# Binder substitutions against an NlpC/P60 domain-containing protein

Target, an NlpC/P60 domain-containing protein: MPWHIVNPNTENWGYCKPEGFKLPYVGREFSHGVVDCYSLCRDWYRRELGLELRNYPRRDKWWEHGENLYLENFEKEGFRQIPIAELQRGDALLMQLVSPVPNHAAIYLGDQQVLHHVQGRLSSRDVYGGYYLKNTACALRHESR

Starting minibinder: NNRRRKLRFVKRLARRLLRRTSDPDNRIMLRIVLDMSEDASDEKIVYAKRKIKEGFGGTEEQFRAIAAQ

Predicted complex (target, then binder):
């Protein structure tokens, strides 16, 4: 049945509603440049804080081609580096996951948890410690908060 | 080709080590290595092998022996 069979009582012919679909934060399948670590962070900041981060064009594995997109652009997006000891919910963490430059971004959720999307995995909440802490390049806070 | 042979070696090494370690940090690192793209560059492959060596210690010959088993 096509979506044309919509509730006629709403006067909403609504086969293309303006709200769009919102992906859950957890359980996303990774698709580089589309549904990846950065897109999850962009969604979180937009939904939770009303911050619109630029959707930077990015090649698959851009960090393997001499690009350093996270370090080159976080200040332009209004982030400043903070000490890890001062982490609060809503801070971003840039990490080097088997990479000579930061190739991964996570959102600190508080209580030693991060929300992130590691390549090859579903997006998840993980404990912030151990490997992720050891491979954190910097912590970032947006200037609006 | 030579790059693909190197990638298969590093992934085989990672698989064998993953079955043998309970260290949670090494397990995370090894899973990331196993998820490397089939078109990973030579530089990325060399870097991944170096990170395995840093996490586990050992010599090149020990790693070749492990991967050959």
């Amino acid at each position: 049945m096509p979506w044309h069979i919509v509730n006629p009582n709403t006067e909403n012919w609504g086969y293309c509603k303006p709200e769009g679909f919102k992906l859950p934060y957890v359980g996303r399948e990774f698709s580089h440049g589309v549904v990846d670590c950065y897109s999850l962070c962009r969604d979180w900041y937009r939904r939770e804080l009303g911050l619109e981060l630029r959707n930077y064009p990015r090649r698959d594995k851009w960090w393997e081609h001499g690009e350093n997109l996270y370090l080159e652009n976080f200040e332009k997006e209004g982030f400043r580096q903070i000490p890890i000891a001062e982490l609060q919910r809503g801070d971003a963490l840039l990490m080097q996951l088997v990479s000579p430059v930061p190739n991964h971004a996570a959102i600190y959720l508080g209580d030693q948890q991060v929300l992130h999307h590691v390549q090859g995995r579903l997006s998840s909440r993980d404990v912030y410690g151990g490997y992720y802490l050891k491979n954190t390049a910097c912590a970032l806070r947006h200037e609006s908060r | 080709n030579n790059r693909r042979r190197k990638l298969r070696f590093v992934k085989r090494l990672a698989r064998r080590l993953l079955r043998r370690t309970s260290d949670p940090d090494n397990r995370i690192m090894l899973r990331i290595v196993l998820d490397m793209s089939e078109d990973a560059s030579d530089e990325k492959i060399v870097y991944a092998k170096r990170k395995i060596k840093e996490g586990f210690g050992g010599t090149e010959e020990q790693f070749r022996a492990i991967a050959a088993q």

All structures and binding effects here are computed predictions, not experimental findings.

## Where binder helices 2 and 3 meet the target

Q: Round 1. True or false: compared with the starting design, M29L with I32M changes predicted binding very little.

A: False; predicted binding deteriorates. In helix 2, binder M29 rests on target Y131 and binder I32 on target L97 and V98. The variant cannot be placed reliably, so this greasy patch may need shape as well as hydrophobicity. Only improvements are carried forward, so the parent, the best design so far, remains the starting one.

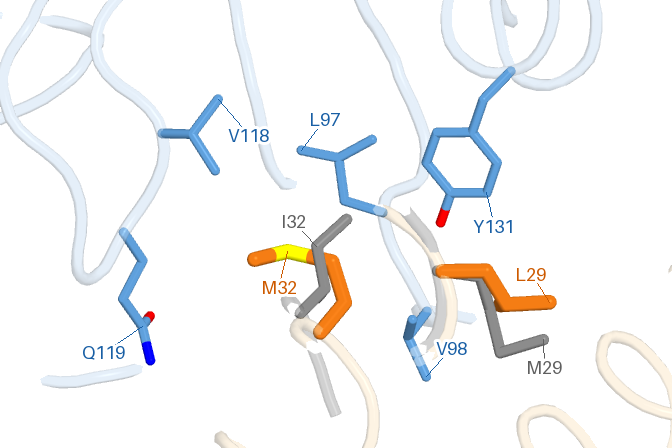
I32M and M29L near target L97, V98 and Y131, with old side chains gray, new ones orange and target residues blue. Each close-up shows one of several predicted models, with close polar atoms joined by dashes; some don't hold up in repeat predictions, and the text doesn't count them.

Q: Round 2. Should I prioritize M29E, D39Q and Y47K together?

A: No; predicted binding falls. Binder Y47, in helix 3, covers target V98, S99 and P100 and hydrogen-bonds to the S99 backbone, while binder loop residue D39 has no lasting contact. No dependable complex emerges. Charges at 29 and 47 plausibly suit their largely nonpolar partners poorly.

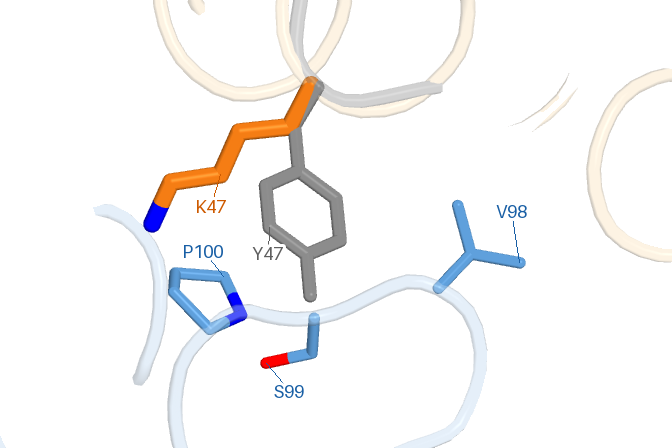
Y47K, overlaid on the parent's pose, beside target V98, S99 and P100.

Q: Round 3. Could V33H, K44N and A48V cost the binder some grip?

A: Yes, the modelled grip loosens. Binder V33 and K44 both lean on target V98, which binder A48 only grazes, and K44 forms a salt bridge with target E64. The new pose is uncertain, and with three changes around one valine, none can be singled out.

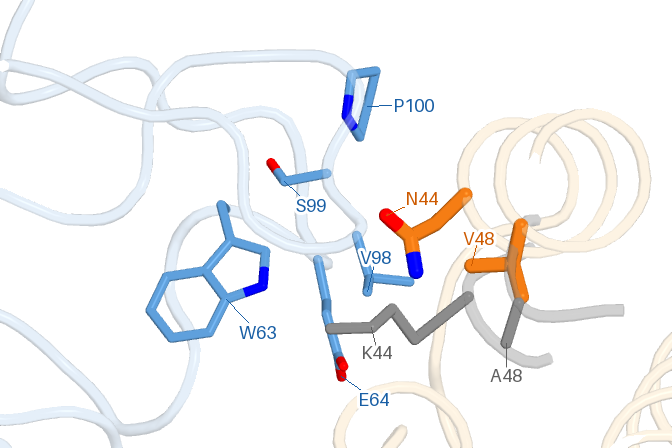
K44N and A48V with target W63, E64 and V98 to P100.

Q: Round 4. After I28M, V33S and D35Q, how well does this binder bind?

A: Less well than the parent, by prediction. All three lie in helix 2, where binder I28 nestles against target Y131 and Y132 and binder D35 brushes target Q119 and G120. The variant finds no trustworthy placement. A small, polar serine at 33 may leave target V98 poorly covered.

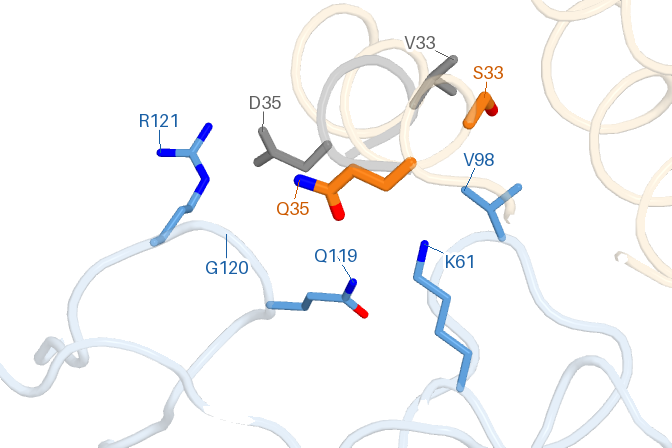
D35Q and V33S with target K61, V98, Q119 and G120.

Q: Round 5. Do D25E, I32M and Y47F reduce predicted affinity?

A: Yes, they reduce it. Binder D25, in helix 2, sits against target G130 and Y131, hydrogen-bonds to the Y131 backbone and pairs with target K134. Glutamate keeps the charge but reaches farther, and phenylalanine lacks tyrosine's hydroxyl. These differences may matter, as may I32M, but the pose is too doubtful to tell.

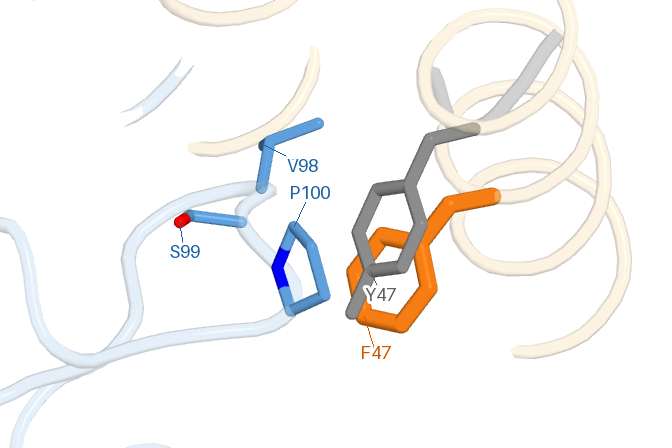
Y47F beside target V98, S99 and P100.

Q: Round 6. What is your best estimate: do D25M, M29L and D39W strengthen, weaken or preserve binding?

A: They weaken it, by this estimate. Methionine at binder position 25 cannot form the salt bridge with target K134, and tryptophan adds bulk to the binder's loop. The lost charge pair is a plausible cause, though no reliable structure supports that reading.

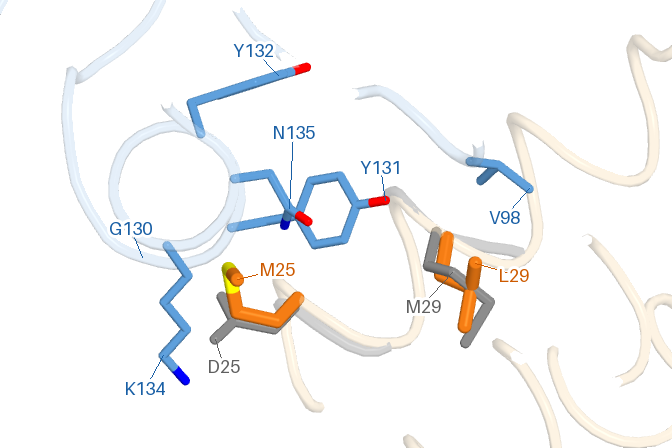
D25M and M29L, overlaid on the parent's pose, near target G130, Y131 and K134.

## Binder position 44 and the surrounding helix faces

Q: Round 7. True or false: D35N, D42E and K44N change predicted binding very little.

A: False; predicted binding improves greatly, and this variant becomes the parent. Binder N44 gives up lysine's salt bridge with target E64 and its contact with V98. Instead it hydrogen-bonds to the target W63 backbone and fits against E64 and P100. Binder N35 gains a backbone hydrogen bond to target K61, while position 42, in helix 3, still makes no lasting contact.

The binder's loop also engages: S37 hydrogen-bonds to target E64, A40 rests on E64, and D39 meets target H65. A shorter side chain at 44 may let the loop approach. However, K44N was also part of round 3's predicted loss, so the credit belongs to the combination.

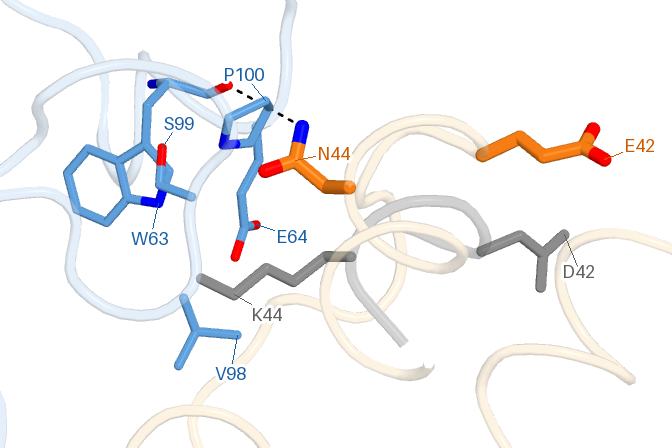
K44N and D42E with target W63, E64 and V98 to P100.

Q: Round 8. Should I prioritize M29L with V33I?

A: No; predicted binding drops. Binder L29 still touches target Y131, and binder I33 still touches target V98. Farther along, binder N44 leaves target W63 and E64 for a hydrogen bond to the V98 backbone, and binder K51 gains one to target N135. Small shape changes in helix 2 seem to shift how helix 3 sits.

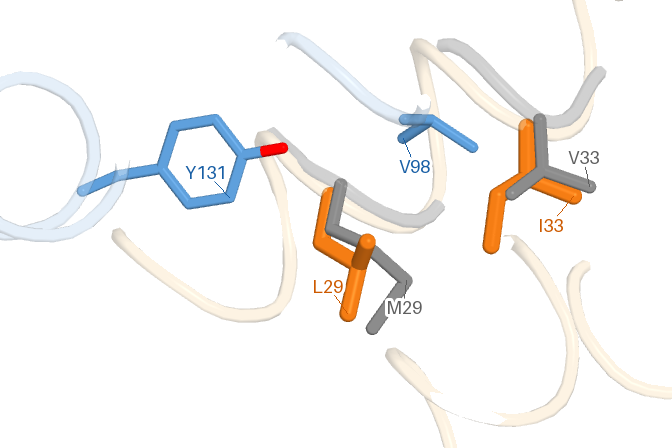
M29L and V33I against target V98 and Y131.

Q: Round 9. Could I28L, N44G and Y47L cost the binder some grip?

A: Yes, the modelled grip loosens. Binder L28 keeps target Y131 and Y132, but G44, having no side chain, loses asparagine's contacts. Binder L47 retains target S99 and P100 without reaching V98 or making tyrosine's hydrogen bond. Binder I32 also leaves target Y131, and binder D39 and A40 release target H65 and E64. Smaller side chains in helix 3 probably leave the interface underfilled.

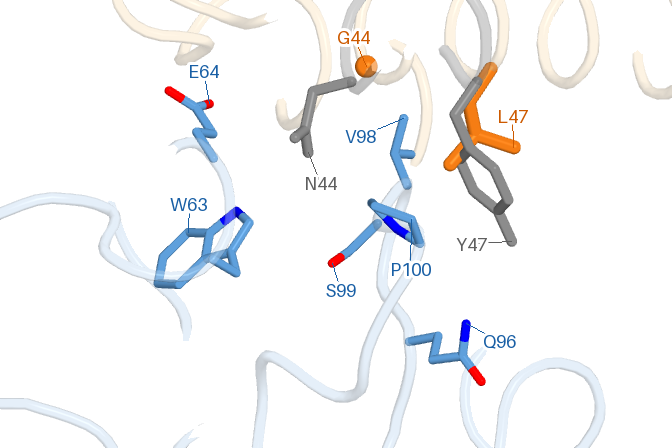
Y47L and N44G with target W63, E64 and V98 to P100.

Q: Round 10. After A40Y and N44R, how well does this binder bind?

A: Far less well, by prediction. In the parent, binder A40 and N44 both lie close against target E64. The variant has no credible placement, perhaps because two much larger side chains crowd that spot, even though arginine complements glutamate's charge.

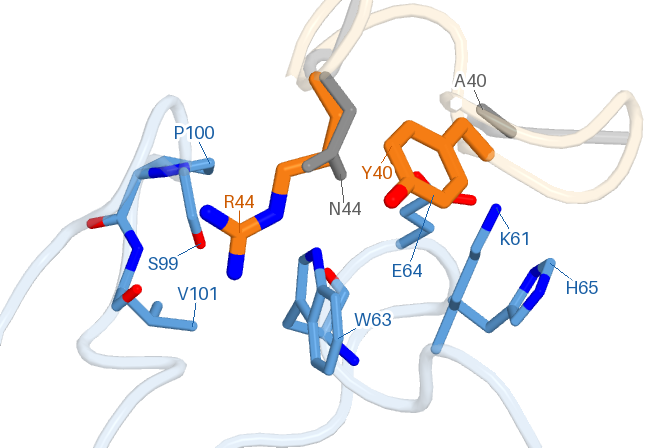
N44R and A40Y, overlaid on the parent's pose, near target W63, E64, H65 and P100.

Q: Round 11. Do I28T and Y47D reduce predicted affinity?

A: Yes, sharply. Threonine offers target Y131 and Y132 less nonpolar surface than isoleucine, and aspartate replaces the ring over target V98 to P100 with a short, charged group. The pose is unresolved, but weakening two hydrophobic contacts at once is a likely explanation.

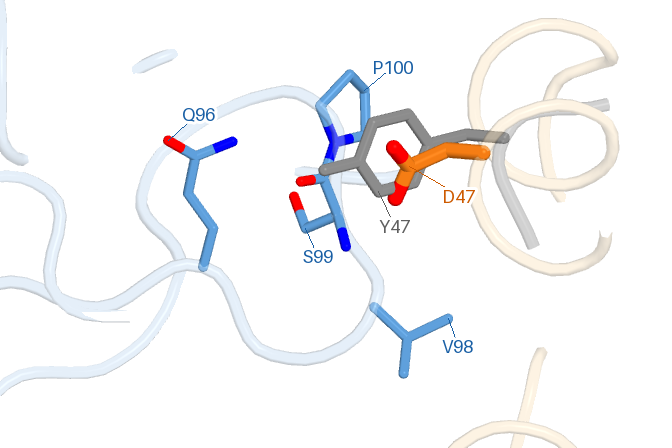
Y47D beside target Q96, V98, S99 and P100.

## The binder's loop and its flanking helices

Q: Round 12. By your best estimate, do M29W, N35Q and S41Y strengthen, weaken or preserve binding?

A: They weaken it greatly, by this estimate. In the parent, binder loop residue S41 hydrogen-bonds to the target E64 backbone, N35 bonds to target K61, and M29 lies on target Y131. Each substitution adds bulk at a close contact, so crowding is plausible, although no dependable pose shows it.

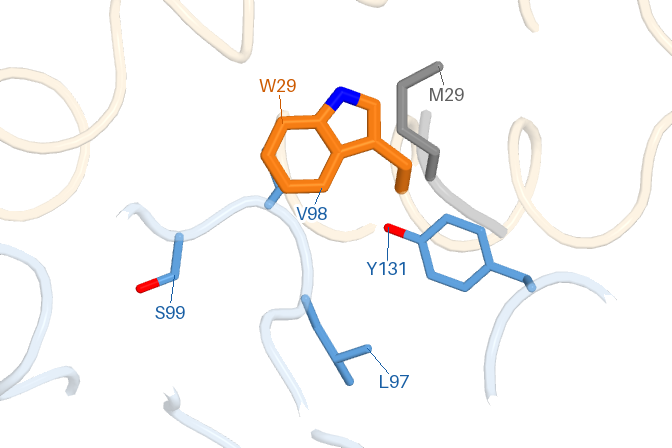
M29W, overlaid on the parent's pose, near target L97, V98 and Y131.

Q: Round 13. True or false: S41A with F63L changes predicted binding very little.

A: False; predicted binding improves, and this variant becomes the parent. Binder A41 loses serine's side-chain hydrogen bond but keeps the backbone-to-backbone bond with target E64. Binder position 63, in helix 4, makes no lasting target contact before or after. Binder Y47 loses its bond to the target S99 backbone, while binder D39 no longer sits close to the like-charged target E64. Less repulsion may help, but the contacts do not reveal which substitution is responsible.

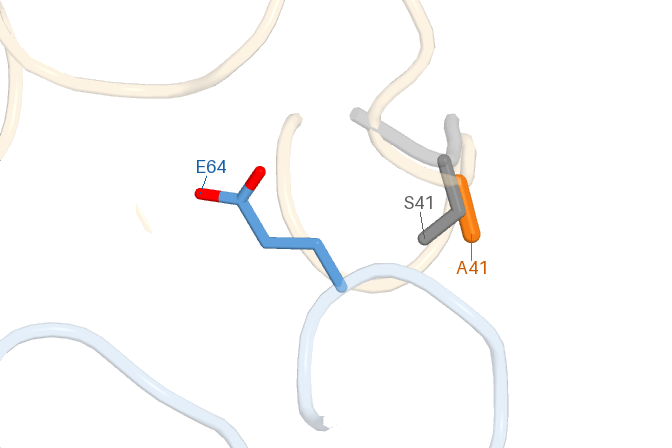
S41A beside target E64.

Q: Round 14. Should I prioritize N35Y, M36N and N44Y together?

A: No; predicted binding falls steeply. Binder Y35 keeps the backbone bond to target K61 and adds contacts with Q119 and G120, while loop position 36 still only skims target K61 and E64. Binder Y44 touches target E64 and V98 and bonds to the V98 backbone, abandoning W63 and P100. Binder K51 reaches target V98, but binder E43 leaves P100. The added contacts apparently cannot compensate for a reseated helix 3.

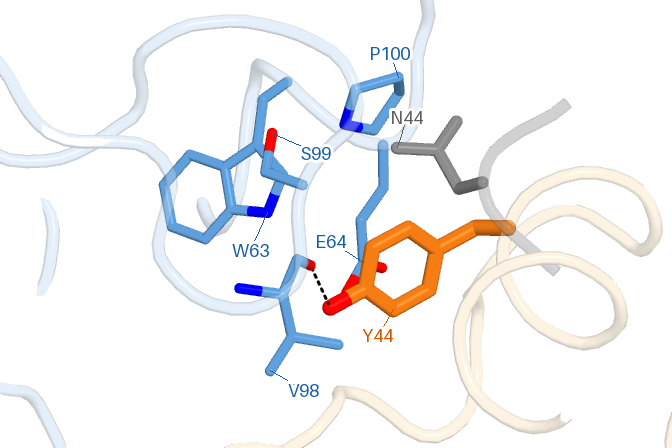
N44Y with target W63, E64 and V98 to P100.

Q: Round 15. Could L7A with N44R cost the binder some grip?

A: Yes, the modelled grip loosens greatly. Binder position 7, in helix 1, stays clear of the target. Binder R44 forms a salt bridge with target E64 and touches W63, but hydrogen-bonds to the V98 backbone instead of W63's. Binder N35 gains target Q119, yet binder S37 loses a hydrogen bond to E64 and binder D25 leaves target G130. Arginine's length may disturb the loop, though L7A could also affect the fold.

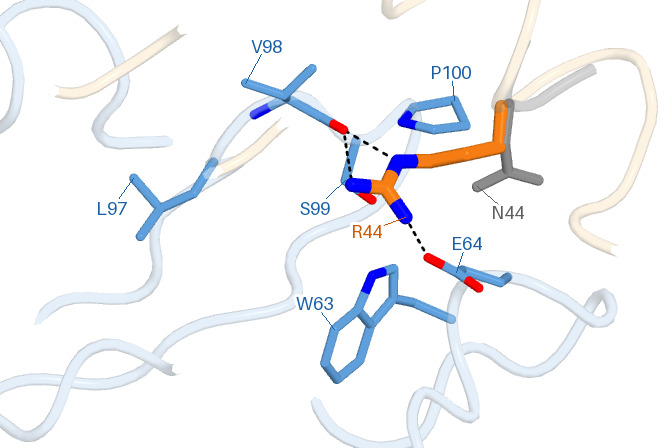
N44R with target W63, E64 and L97 to P100.

Q: Round 16. After I28T, V33Y and D39N, how well does this binder bind?

A: Much less well, the prediction says. Threonine again thins the cover on target Y131 and Y132, tyrosine may be too large beside target V98, and asparagine alters the residue touching target H65. Without a reliable complex these remain guesses, but removing the charge at binder position 39 does not offset the other changes.

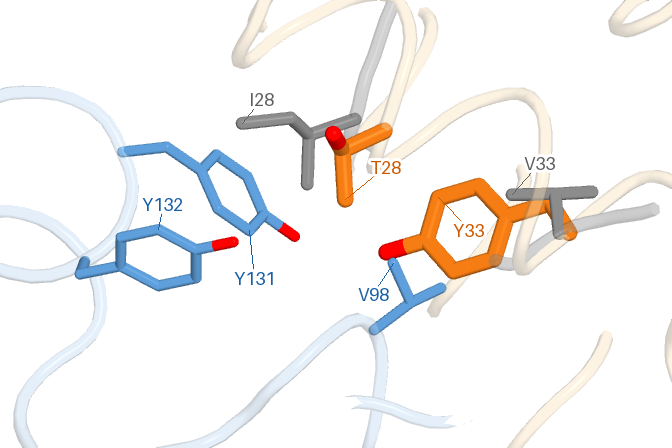
I28T and V33Y, overlaid on the parent's pose, near target V98, Y131 and Y132.

Q: Round 17. Do N35D and N44Q reduce predicted affinity?

A: Yes, substantially. Binder D35 keeps the backbone bond to target K61. Binder Q44 still touches target E64, but loses P100 and bonds to the backbone of V98 rather than W63. Binder Y47 regains its bond to target S99, while binder D39 again nears the like-charged E64. One extra methylene may misplace the amide at 44, and the restored charge at 35 may contribute.

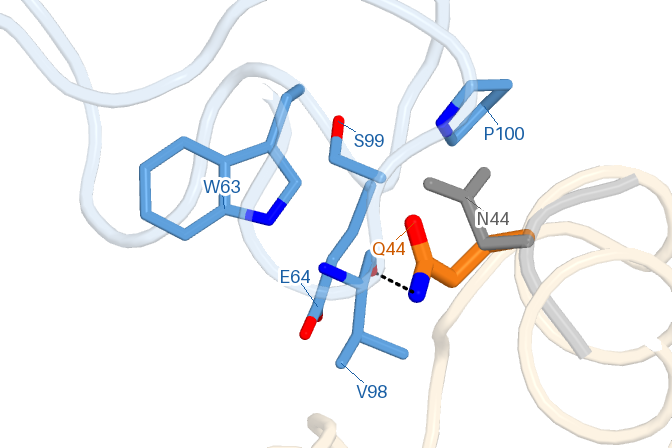
N44Q with target W63, E64 and V98 to P100.

Q: Round 18. What is your best estimate for S37N with D39E: stronger, weaker or preserved binding?

A: Much weaker, by this estimate. Binder N37 keeps its backbone bond to target E64, but its side chain turns from E64 to target D60 and K61. Binder E39 only grazes target E64 and H65. Binder M36 gains contact with E64, and Y47 rebonds to target S99. Both loop residues grow longer, which probably spoils the close fit around E64 and H65.

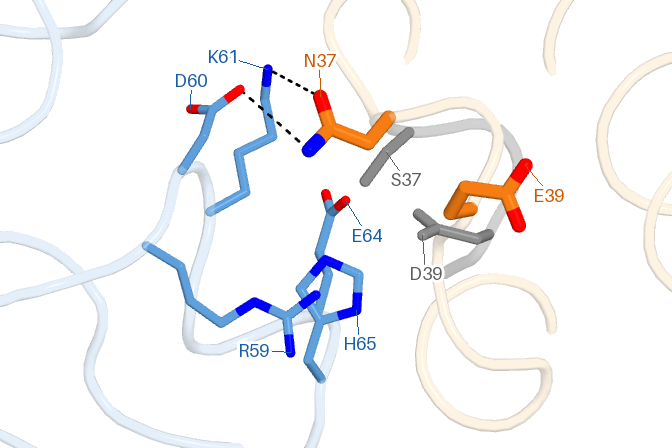
S37N and D39E with target D60, K61, E64 and H65.

## What this target wants from a binder

The best design comes from round 13. It carries D35N, S41A, D42E, K44N and F63L, and is predicted to bind far better than the start, with a confidently modelled interface.

Final sequence: NNRRRKLRFVKRLARRLLRRTSDPDNRIMLRIVLNMSEDAAEENIVYAKRKIKEGFGGTEEQLRAIAAQ

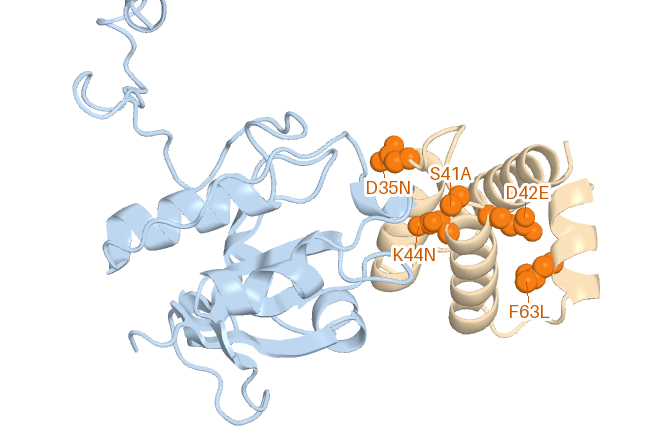
The whole final complex, with the target pale blue, the binder pale orange and side chains that differ from the start as orange spheres.

The predictions favor a closely fitted nonpolar face on binder helix 2, with I28, M29, I32 and V33 covering target L97, V98, Y131 and Y132. Beside it, binder D25 supplies a short acidic side chain for target K134. In helix 3, they favor tyrosine at 47, whose ring spans target V98 to P100 and which hydrogen-bonds to target Q96 in the final design. Binder E43 adds contact with target P100.

Around target K61 to H65, they favor compact residues and backbone hydrogen bonds. Binder N35 bonds to K61, binder S37, A40 and A41 surround E64, and binder D39 touches H65. Asparagine at 44 reaches the target W63 backbone, and every variant that replaces it is predicted to bind worse.

Since substitutions always come in groups, individual preferences are inferences. With that caution, the predictions argue against polar or charged groups on the nonpolar patches, bulkier loop residues, and long side chains at 44, even ones that offer a salt bridge.